# Substitutions in an antibody against a TfoX/Sxy family protein

A lone arginine stands out in the otherwise acid-rich, largely helical site studied here. The target was a TfoX/Sxy family protein from a Candidatus Methanofastidiosa archaeon, and the binder was an antibody Fv. Every structure and binding outcome below came from computation, and nothing was measured.

Target sequence: MSWNKSPPELIELFADLNEPFECERKKMFGYPVCYVNGNMFTGLYEDKIIIRLSNEEKEEALSKKELFGPFESMGKTMKQYVTIIDPLTKERSFIASWLNKSFEYTKSLPPKEKKKG

Starting design: VH: DVQLQESGPSLVKPSQTLSLTCSVTGDSITSGYWSWIRKFPGNRLEYMGYVGSSGRPYYNPSLKSRISITRDTSKNQYYLDLNSVTTEDTATYYCANNGFSYWGQGTLVTVSA VL: DIVLTQSPATLSVTPGNSVSLSCRASQSVDNMLHWYQQKSHESPRLLIKAFGRRVSGIPSRFSGSGSGTDFTLSINSVETEDFGMYFCQQIATYPYTFGGGTKLEIK

In silico complex, binder last:
Amino acid sequence: MSWNKSPPELIELFADLNEPFECERKKMFGYPVCYVNGNMFTGLYEDKIIIRLSNEEKEEALSKKELFGPFESMGKTMKQYVTIIDPLTKERSFIASWLNKSFEYTKSLPPKEKKKG
Amino acid sequence: DVQLQESGPSLVKPSQTLSLTCSVTGDSITSGYWSWIRKFPGNRLEYMGYVGSSGRPYYNPSLKSRISITRDTSKNQYYLDLNSVTTEDTATYYCANNGFSYWGQGTLVTVSA
Amino acid sequence: DIVLTQSPATLSVTPGNSVSLSCRASQSVDNMLHWYQQKSHESPRLLIKAFGRRVSGIPSRFSGSGSGTDFTLSINSVETEDFGMYFCQQIATYPYTFGGGTKLEIK
Repeated sequence: MSWNKSPPELIELFADLNEPFECERKKMFGYPVCYVNGNMFTGLYEDKIIIRLSNEEKEEALSKKELFGPFESMGKTMKQYVTIIDPLTKERSFIASWLNKSFEYTKSLPPKEKKKG
Repeated sequence: DVQLQESGPSLVKPSQTLSLTCSVTGDSITSGYWSWIRKFPGNRLEYMGYVGSSGRPYYNPSLKSRISITRDTSKNQYYLDLNSVTTEDTATYYCANNGFSYWGQGTLVTVSA
Repeated sequence: DIVLTQSPATLSVTPGNSVSLSCRASQSVDNMLHWYQQKSHESPRLLIKAFGRRVSGIPSRFSGSGSGTDFTLSINSVETEDFGMYFCQQIATYPYTFGGGTKLEIK
């Protein structure tokens, strides 16, 4: 399976909107991703922004099918995440609000050690 | 840690181009967004624009194509050029990342005949 | 452009007392508002980021509240090092804009 690159404009938007968050910025399969306390809260996947959410926030997001979708990768649904659809068409504050929800939720999770083997 | 420092002339004549350099250390300018802000006499702050991680800029429409923000990744520097200045452009000019957690010290530029 | 109106323009306070500084936006900026302190001869210092998040290393006596159009920076038990200018900035919509500032001075 080959991974489609994110549009350059989306990479720029993602970096811009994540500037306010104190997080570790990495790459995963060539996509920019952000971690807090060793847990990923957001990243890019192809032309979408993925965000990690609580079950309640995920249910709310997925009820808005024109704005969000499930995160599916390698034939699997990644249950802890949703995608923001067509992020380049959305208001900055809309995306930032959901990034903040994701950051706060993920920050509340038990810390993980990175690459510790 | 990330540090920014402005440099350039402190006096510019009307109708000339104001040119400033921001030198960035502690991070690569290709990994973030880098902005220019100015503070007028009387404490009014104005966001001027940025250059993004790809080199693509954004400019405040208030500057009406007088502004250019560029970069040189080999020097880890980014630049402000403001054309056709008037005395109304007298201000302290700051460089900062576009998340505004890191600022330069500021440089006063006076536009005077 | 979104206009931010800060009030009062000047606030005189005796150290030890608490104060609140107001920032009002001409249209909703949701939670996308920063607060800065700027002392004489210094660059601005980011205190409170969007969503009322205090920057690491900023004393806990500083807090930000509000959303939409009405925002408040609170300083509990003002200390002498707190005197200076305070600015709000919206980062919801480009161009980003700043308020006119509140000067906090010793009474």

Numbering runs sequentially along each chain. Antibody residues are marked heavy-chain or light-chain, and their contact partners belong to the target.

## Light-chain Phe51Val

My read on Phe51Val was a probable loss of predicted affinity. In CDR-L2 of the starting design, the phenylalanine lay against target Ala96, Ser97 and Asn100. The mutant could not be docked reliably, perhaps because valine is too short to cover that helical surface.

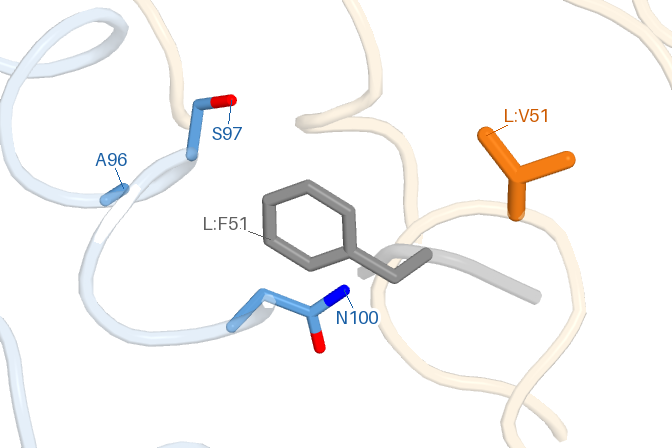
Light-chain Phe51Val, overlaid on the earlier pose near target Ala96, Ser97 and Asn100, with the old side chain gray, the new one orange and target residues blue. Dashes in these pictures mark polar contacts in a single prediction; only those that persist from model to model count as bonds in the text.

## Light-chain Lys49Pro

When Lys49Pro was introduced into the starting design, predicted binding weakened. This framework lysine had hydrogen-bonded to the backbone of target Pro20, and the mutant's placement was uncertain. Proline cannot donate such a bond and may also have distorted the approach to CDR-L2.

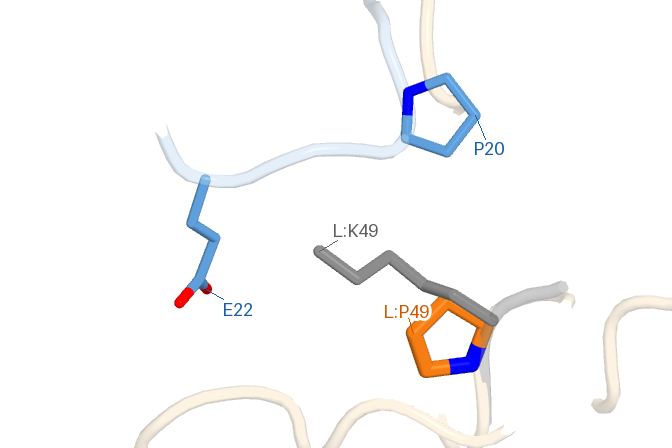
Light-chain Lys49Pro, overlaid on the earlier pose near target Pro20 and Glu22.

## Light-chain Arg53Phe

Modelled binding deteriorated after Arg53Phe. The CDR-L2 arginine had rested on target Phe21 and formed a salt bridge with Glu104. No dependable arrangement emerged for the mutant, suggesting that an aromatic ring could not replace the positive charge.

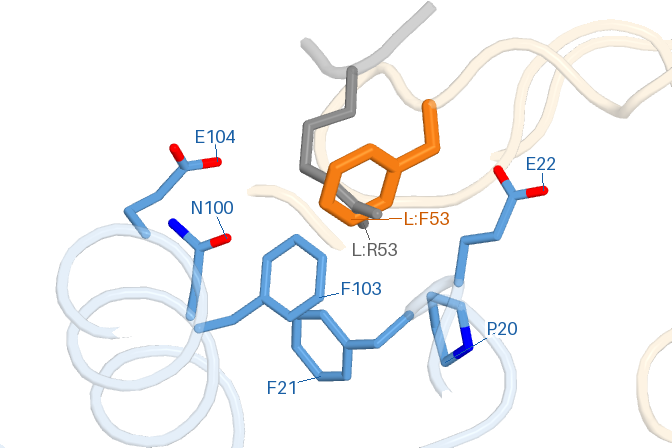
Light-chain Arg53Phe with target Pro20, Phe21, Glu22, Asn100, Phe103 and Glu104.

## Light-chain Phe51His

Phe51His was likely a setback for predicted binding. Like valine, histidine left the complex poorly defined. Its ring is smaller and more polar than phenylalanine's, and probably made a poorer cover for target Ala96, Ser97 and Asn100. The starting design remained the best so far.

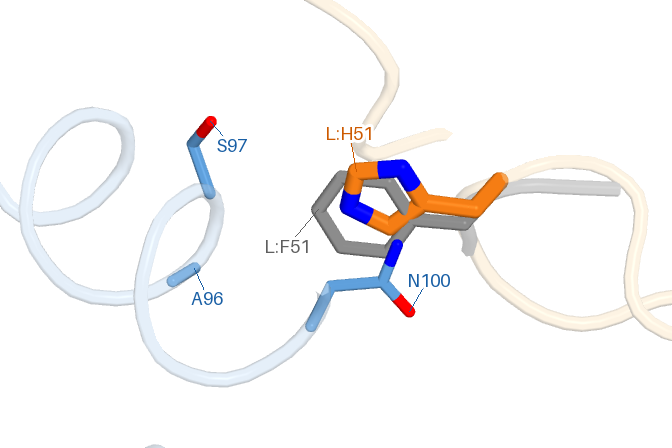
Light-chain Phe51His, overlaid on the earlier pose near target Ala96, Ser97 and Asn100.

## Light-chain Ile91Asp

Ile91Asp was predicted to bind tighter than the starting design. The CDR-L3 isoleucine had only grazed target Pro20 and Arg92, whereas aspartate made a salt bridge and a backbone hydrogen bond with Arg92. That pairing plausibly outweighed its proximity to the like-charged target Asp16.

Elsewhere, light-chain Met32 settled against Arg92, and heavy-chain Ser53 and Ser54 gained hydrogen bonds to Glu12. Heavy-chain Arg56 lost its salt bridge to Glu12, heavy-chain Tyr33 left Ala15, and light-chain Lys49 lost its bond to Pro20. This mutant became the best design so far.

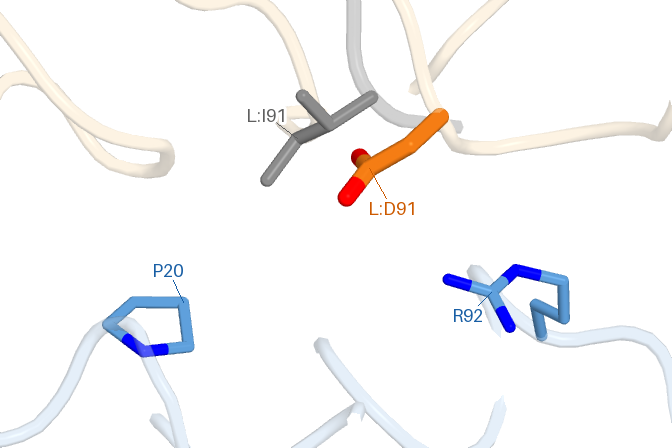
Light-chain Ile91Asp with target Pro20 and Arg92.

## Light-chain Phe51Gln

For Phe51Gln, computed binding was far lower. The phenylalanine now touched target Phe21 as well as Ala96, Ser97 and Asn100, and the glutamine mutant could not be positioned with confidence. Together with valine and histidine, this suggested a need for a broad, nonpolar face.

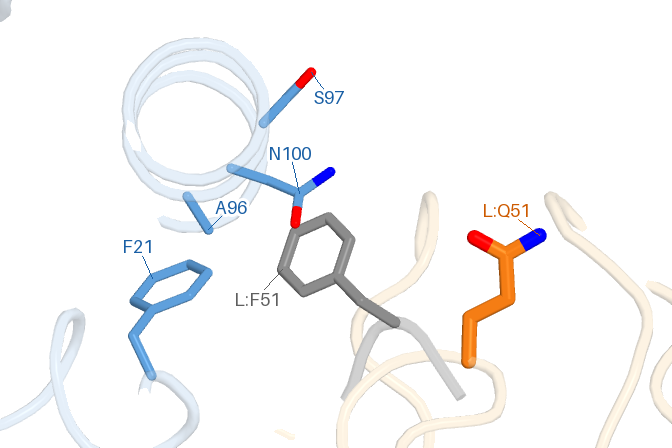
Light-chain Phe51Gln, overlaid on the earlier pose near target Phe21, Ala96, Ser97 and Asn100.

## Light-chain Tyr94Phe

I read Tyr94Phe as probably making no real difference to predicted affinity. The CDR-L3 tyrosine only brushed target Arg92, and phenylalanine made no lasting contact. Light-chain Tyr96 also lost a hydrogen bond to Asp16, without evident cost. The removed hydroxyl seemed dispensable, but the substitution was not kept.

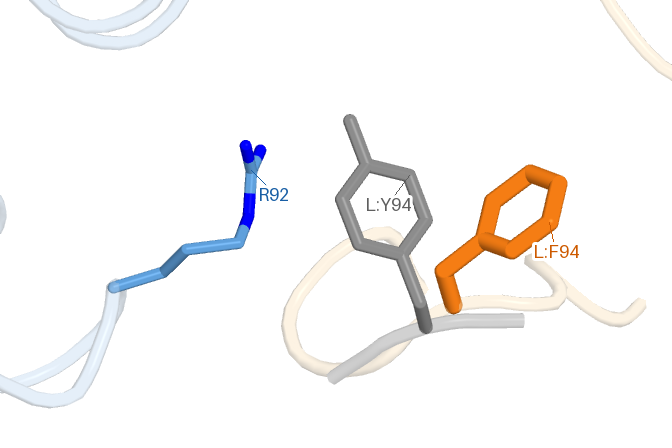
Light-chain Tyr94Phe with target Arg92.

## Heavy-chain Tyr33Arg

When Tyr33Arg entered the best design so far, predicted binding improved greatly. The CDR-H1 tyrosine had packed against target Glu12 and Asp16 and hydrogen-bonded to the Leu13 backbone. Arginine kept the packing and formed salt bridges with both acids. These sit about a helical turn apart, within reach of one guanidinium group, which probably explained the gain despite the nearby positive charge of target Arg92.

Heavy-chain Asn98 gained a hydrogen bond to Glu19, and light-chain Asp91 no longer sat close to Asp16, although heavy-chain Ser54 lost its bonds to Glu12. The substitution was carried forward alongside light-chain Ile91Asp.

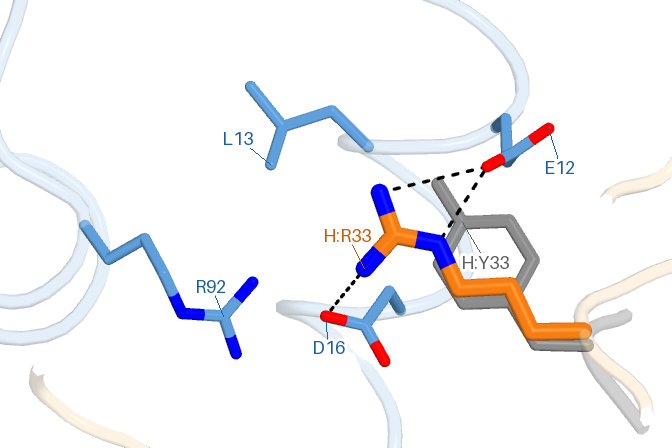
Heavy-chain Tyr33Arg with target Glu12, Leu13, Asp16 and Arg92.

## Light-chain Ala50Val

After Ala50Val, modelled binding deteriorated. Both side chains touched target Pro20 from CDR-L2, but with valine, heavy-chain Asn98 and light-chain Lys49 lost their hydrogen bonds to Glu19, and light-chain Met32 came off Arg92. The branched side chain may have wedged the surfaces apart.

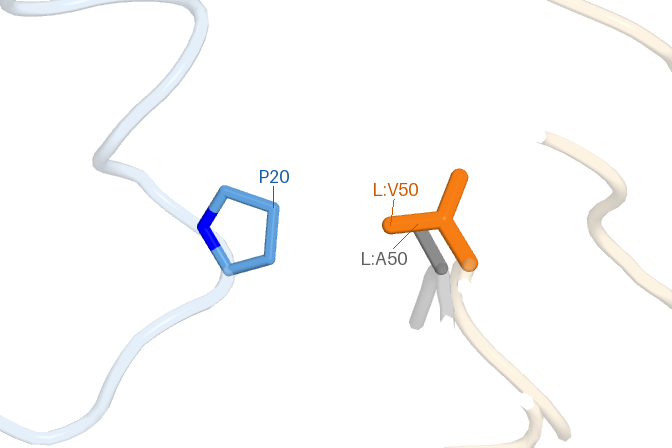
Light-chain Ala50Val with target Pro20.

## Light-chain Tyr94Arg

Tyr94Arg was likely a setback in predicted affinity. By this stage the tyrosine lay against target Arg92, while the new arginine found no stable partner. Since phenylalanine had been tolerated earlier, the trouble may have been a positive charge near Arg92 or the loss of the ring.

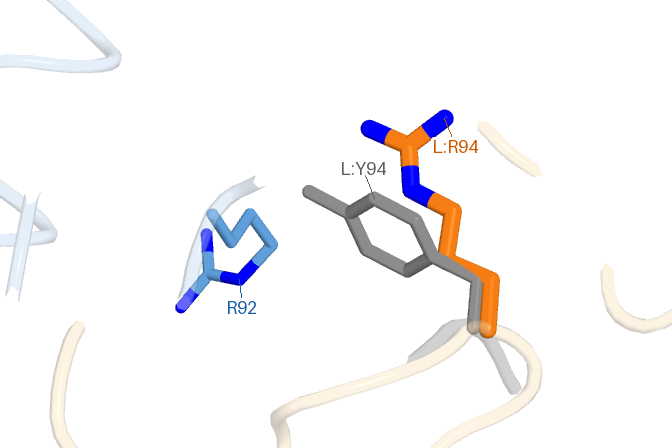
Light-chain Tyr94Arg with target Arg92.

## Light-chain Asp30Gly

The Asp30Gly mutant and the best design so far were expected to bind about equally. The CDR-L1 aspartate had touched and hydrogen-bonded to target Ser93, and glycine gave up that contact. The interaction apparently contributed little, as is common when water can replace a polar partner. Aspartate was retained.

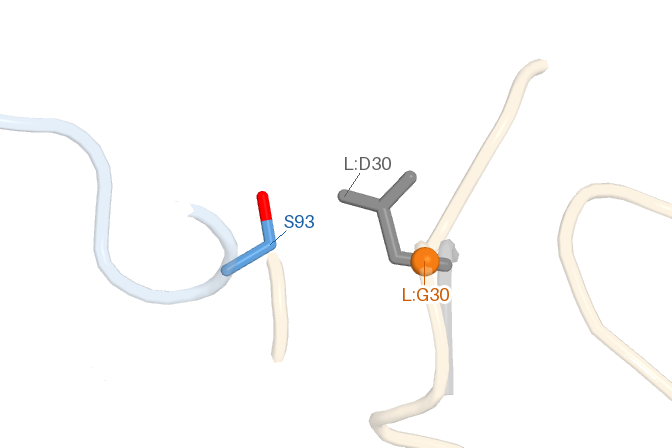
Light-chain Asp30Gly with target Ser93.

## Light-chain Met32Leu

For Met32Leu, computed binding held steady. Leucine in CDR-L1 covered target Arg92, Ser93 and Ala96 just as methionine had, so either medium-sized hydrophobic side chain seemed adequate. Methionine stayed.

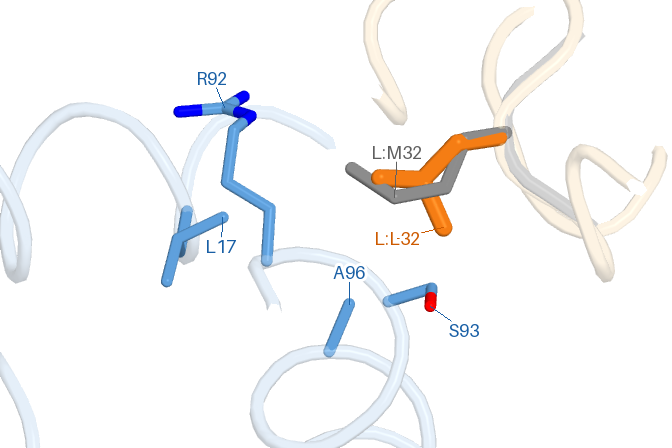
Light-chain Met32Leu with target Leu17, Arg92, Ser93 and Ala96.

## Light-chain Arg53Glu

My read on Arg53Glu was a large loss of predicted affinity. The arginine now lay along target Pro20, Phe21 and Phe103, hydrogen-bonded to Asn100 and paired with Glu104. Glutamate kept only a glancing contact with Pro20, probably because it was shorter and repelled by Glu104. Heavy-chain Ser53 and Asn98 also lost their bonds to Glu12 and Glu19, respectively, while heavy-chain Arg56 gained packing against Glu9.

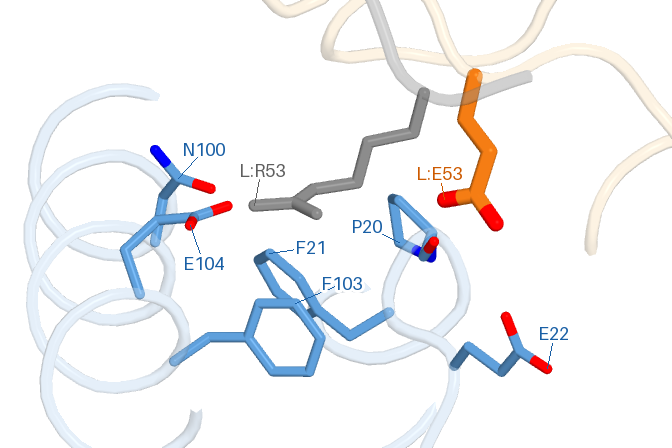
Light-chain Arg53Glu with target Pro20, Phe21, Glu22, Asn100, Phe103 and Glu104.

## Heavy-chain Asn98Arg

With Asn98Arg added to the best design so far, predicted binding weakened. The CDR-H3 asparagine had hydrogen-bonded to target Glu19, and arginine packed against that residue and formed a salt bridge. These contacts did not explain the decline, but they showed that a new charge pair need not help.

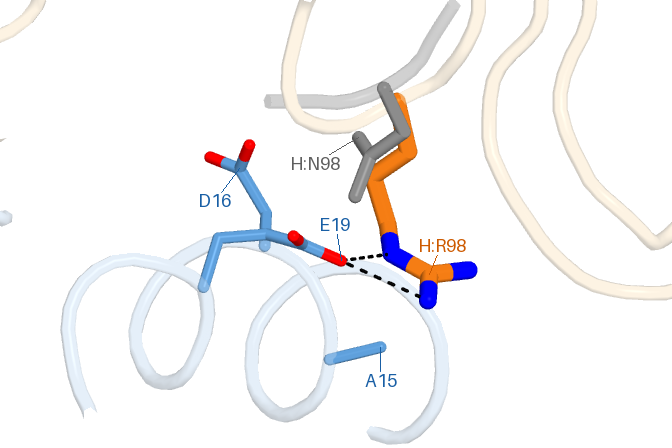
Heavy-chain Asn98Arg with target Ala15, Asp16 and Glu19.

## Light-chain Arg53Lys

Modelled binding remained comparable after Arg53Lys. Lysine reproduced the packing against target Pro20, Phe21 and Phe103, the hydrogen bond to Asn100 and the salt bridge with Glu104. Set beside phenylalanine and glutamate, it suggested that a long side chain with a positive tip was what mattered. Arginine was kept.

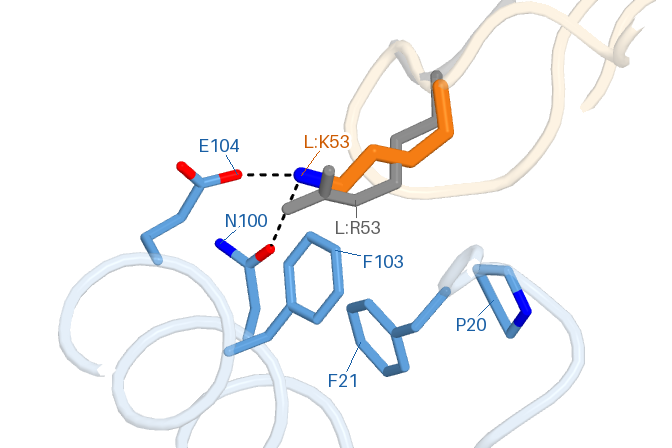
Light-chain Arg53Lys with target Pro20, Phe21, Asn100, Phe103 and Glu104.

## Light-chain Ser56Gly

Ser56Gly was likely a wash for predicted binding. The CDR-L2 serine had scarcely reached target Glu22, and glycine made no persistent contact, so there was probably little to lose. The substitution was not adopted.

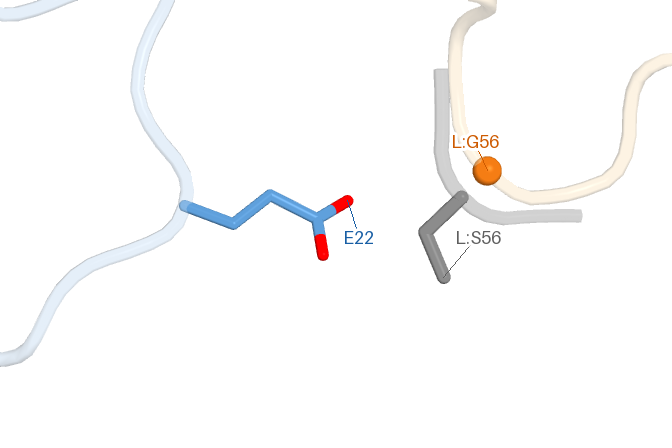
Light-chain Ser56Gly with target Glu22.

## The resulting design

The best design overall carried light-chain Ile91Asp + heavy-chain Tyr33Arg. It was predicted to bind far better than the starting design, with a confidently modelled interface.

Final design: VH: DVQLQESGPSLVKPSQTLSLTCSVTGDSITSGRWSWIRKFPGNRLEYMGYVGSSGRPYYNPSLKSRISITRDTSKNQYYLDLNSVTTEDTATYYCANNGFSYWGQGTLVTVSA VL: DIVLTQSPATLSVTPGNSVSLSCRASQSVDNMLHWYQQKSHESPRLLIKAFGRRVSGIPSRFSGSGSGTDFTLSINSVETEDFGMYFCQQDATYPYTFGGGTKLEIK

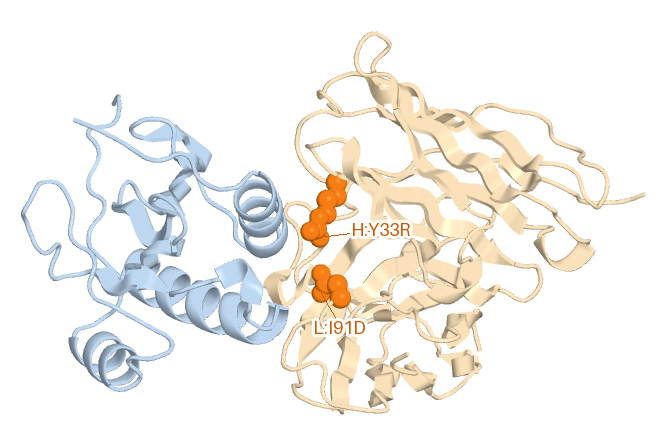
The whole final complex, with the target pale blue, the binder pale orange and the side chains that differ from the start as orange spheres.

## What this target wants from a binder

The predictions favored well-placed complementary charges: arginine at heavy-chain 33 for target Glu12 and Asp16, aspartate at light-chain 91 for Arg92, and arginine or lysine at light-chain 53 for Glu104. They also favored phenylalanine at light-chain 51 over the helix around Ala96, a small alanine at light-chain 50 against Pro20, and lysine at light-chain 49 beside the target loop's backbone.

There was latitude for methionine or leucine at light-chain 32, tyrosine or phenylalanine at light-chain 94, and glycine at light-chain 30 or 56. The models disfavored smaller or more polar residues at light-chain 51, losing the positive charge at light-chain 53, proline at light-chain 49 and extra bulk at light-chain 50. Despite the site's acidity, they also disfavored arginine at light-chain 94 and at heavy-chain 98, where asparagine was the preferred partner for Glu19.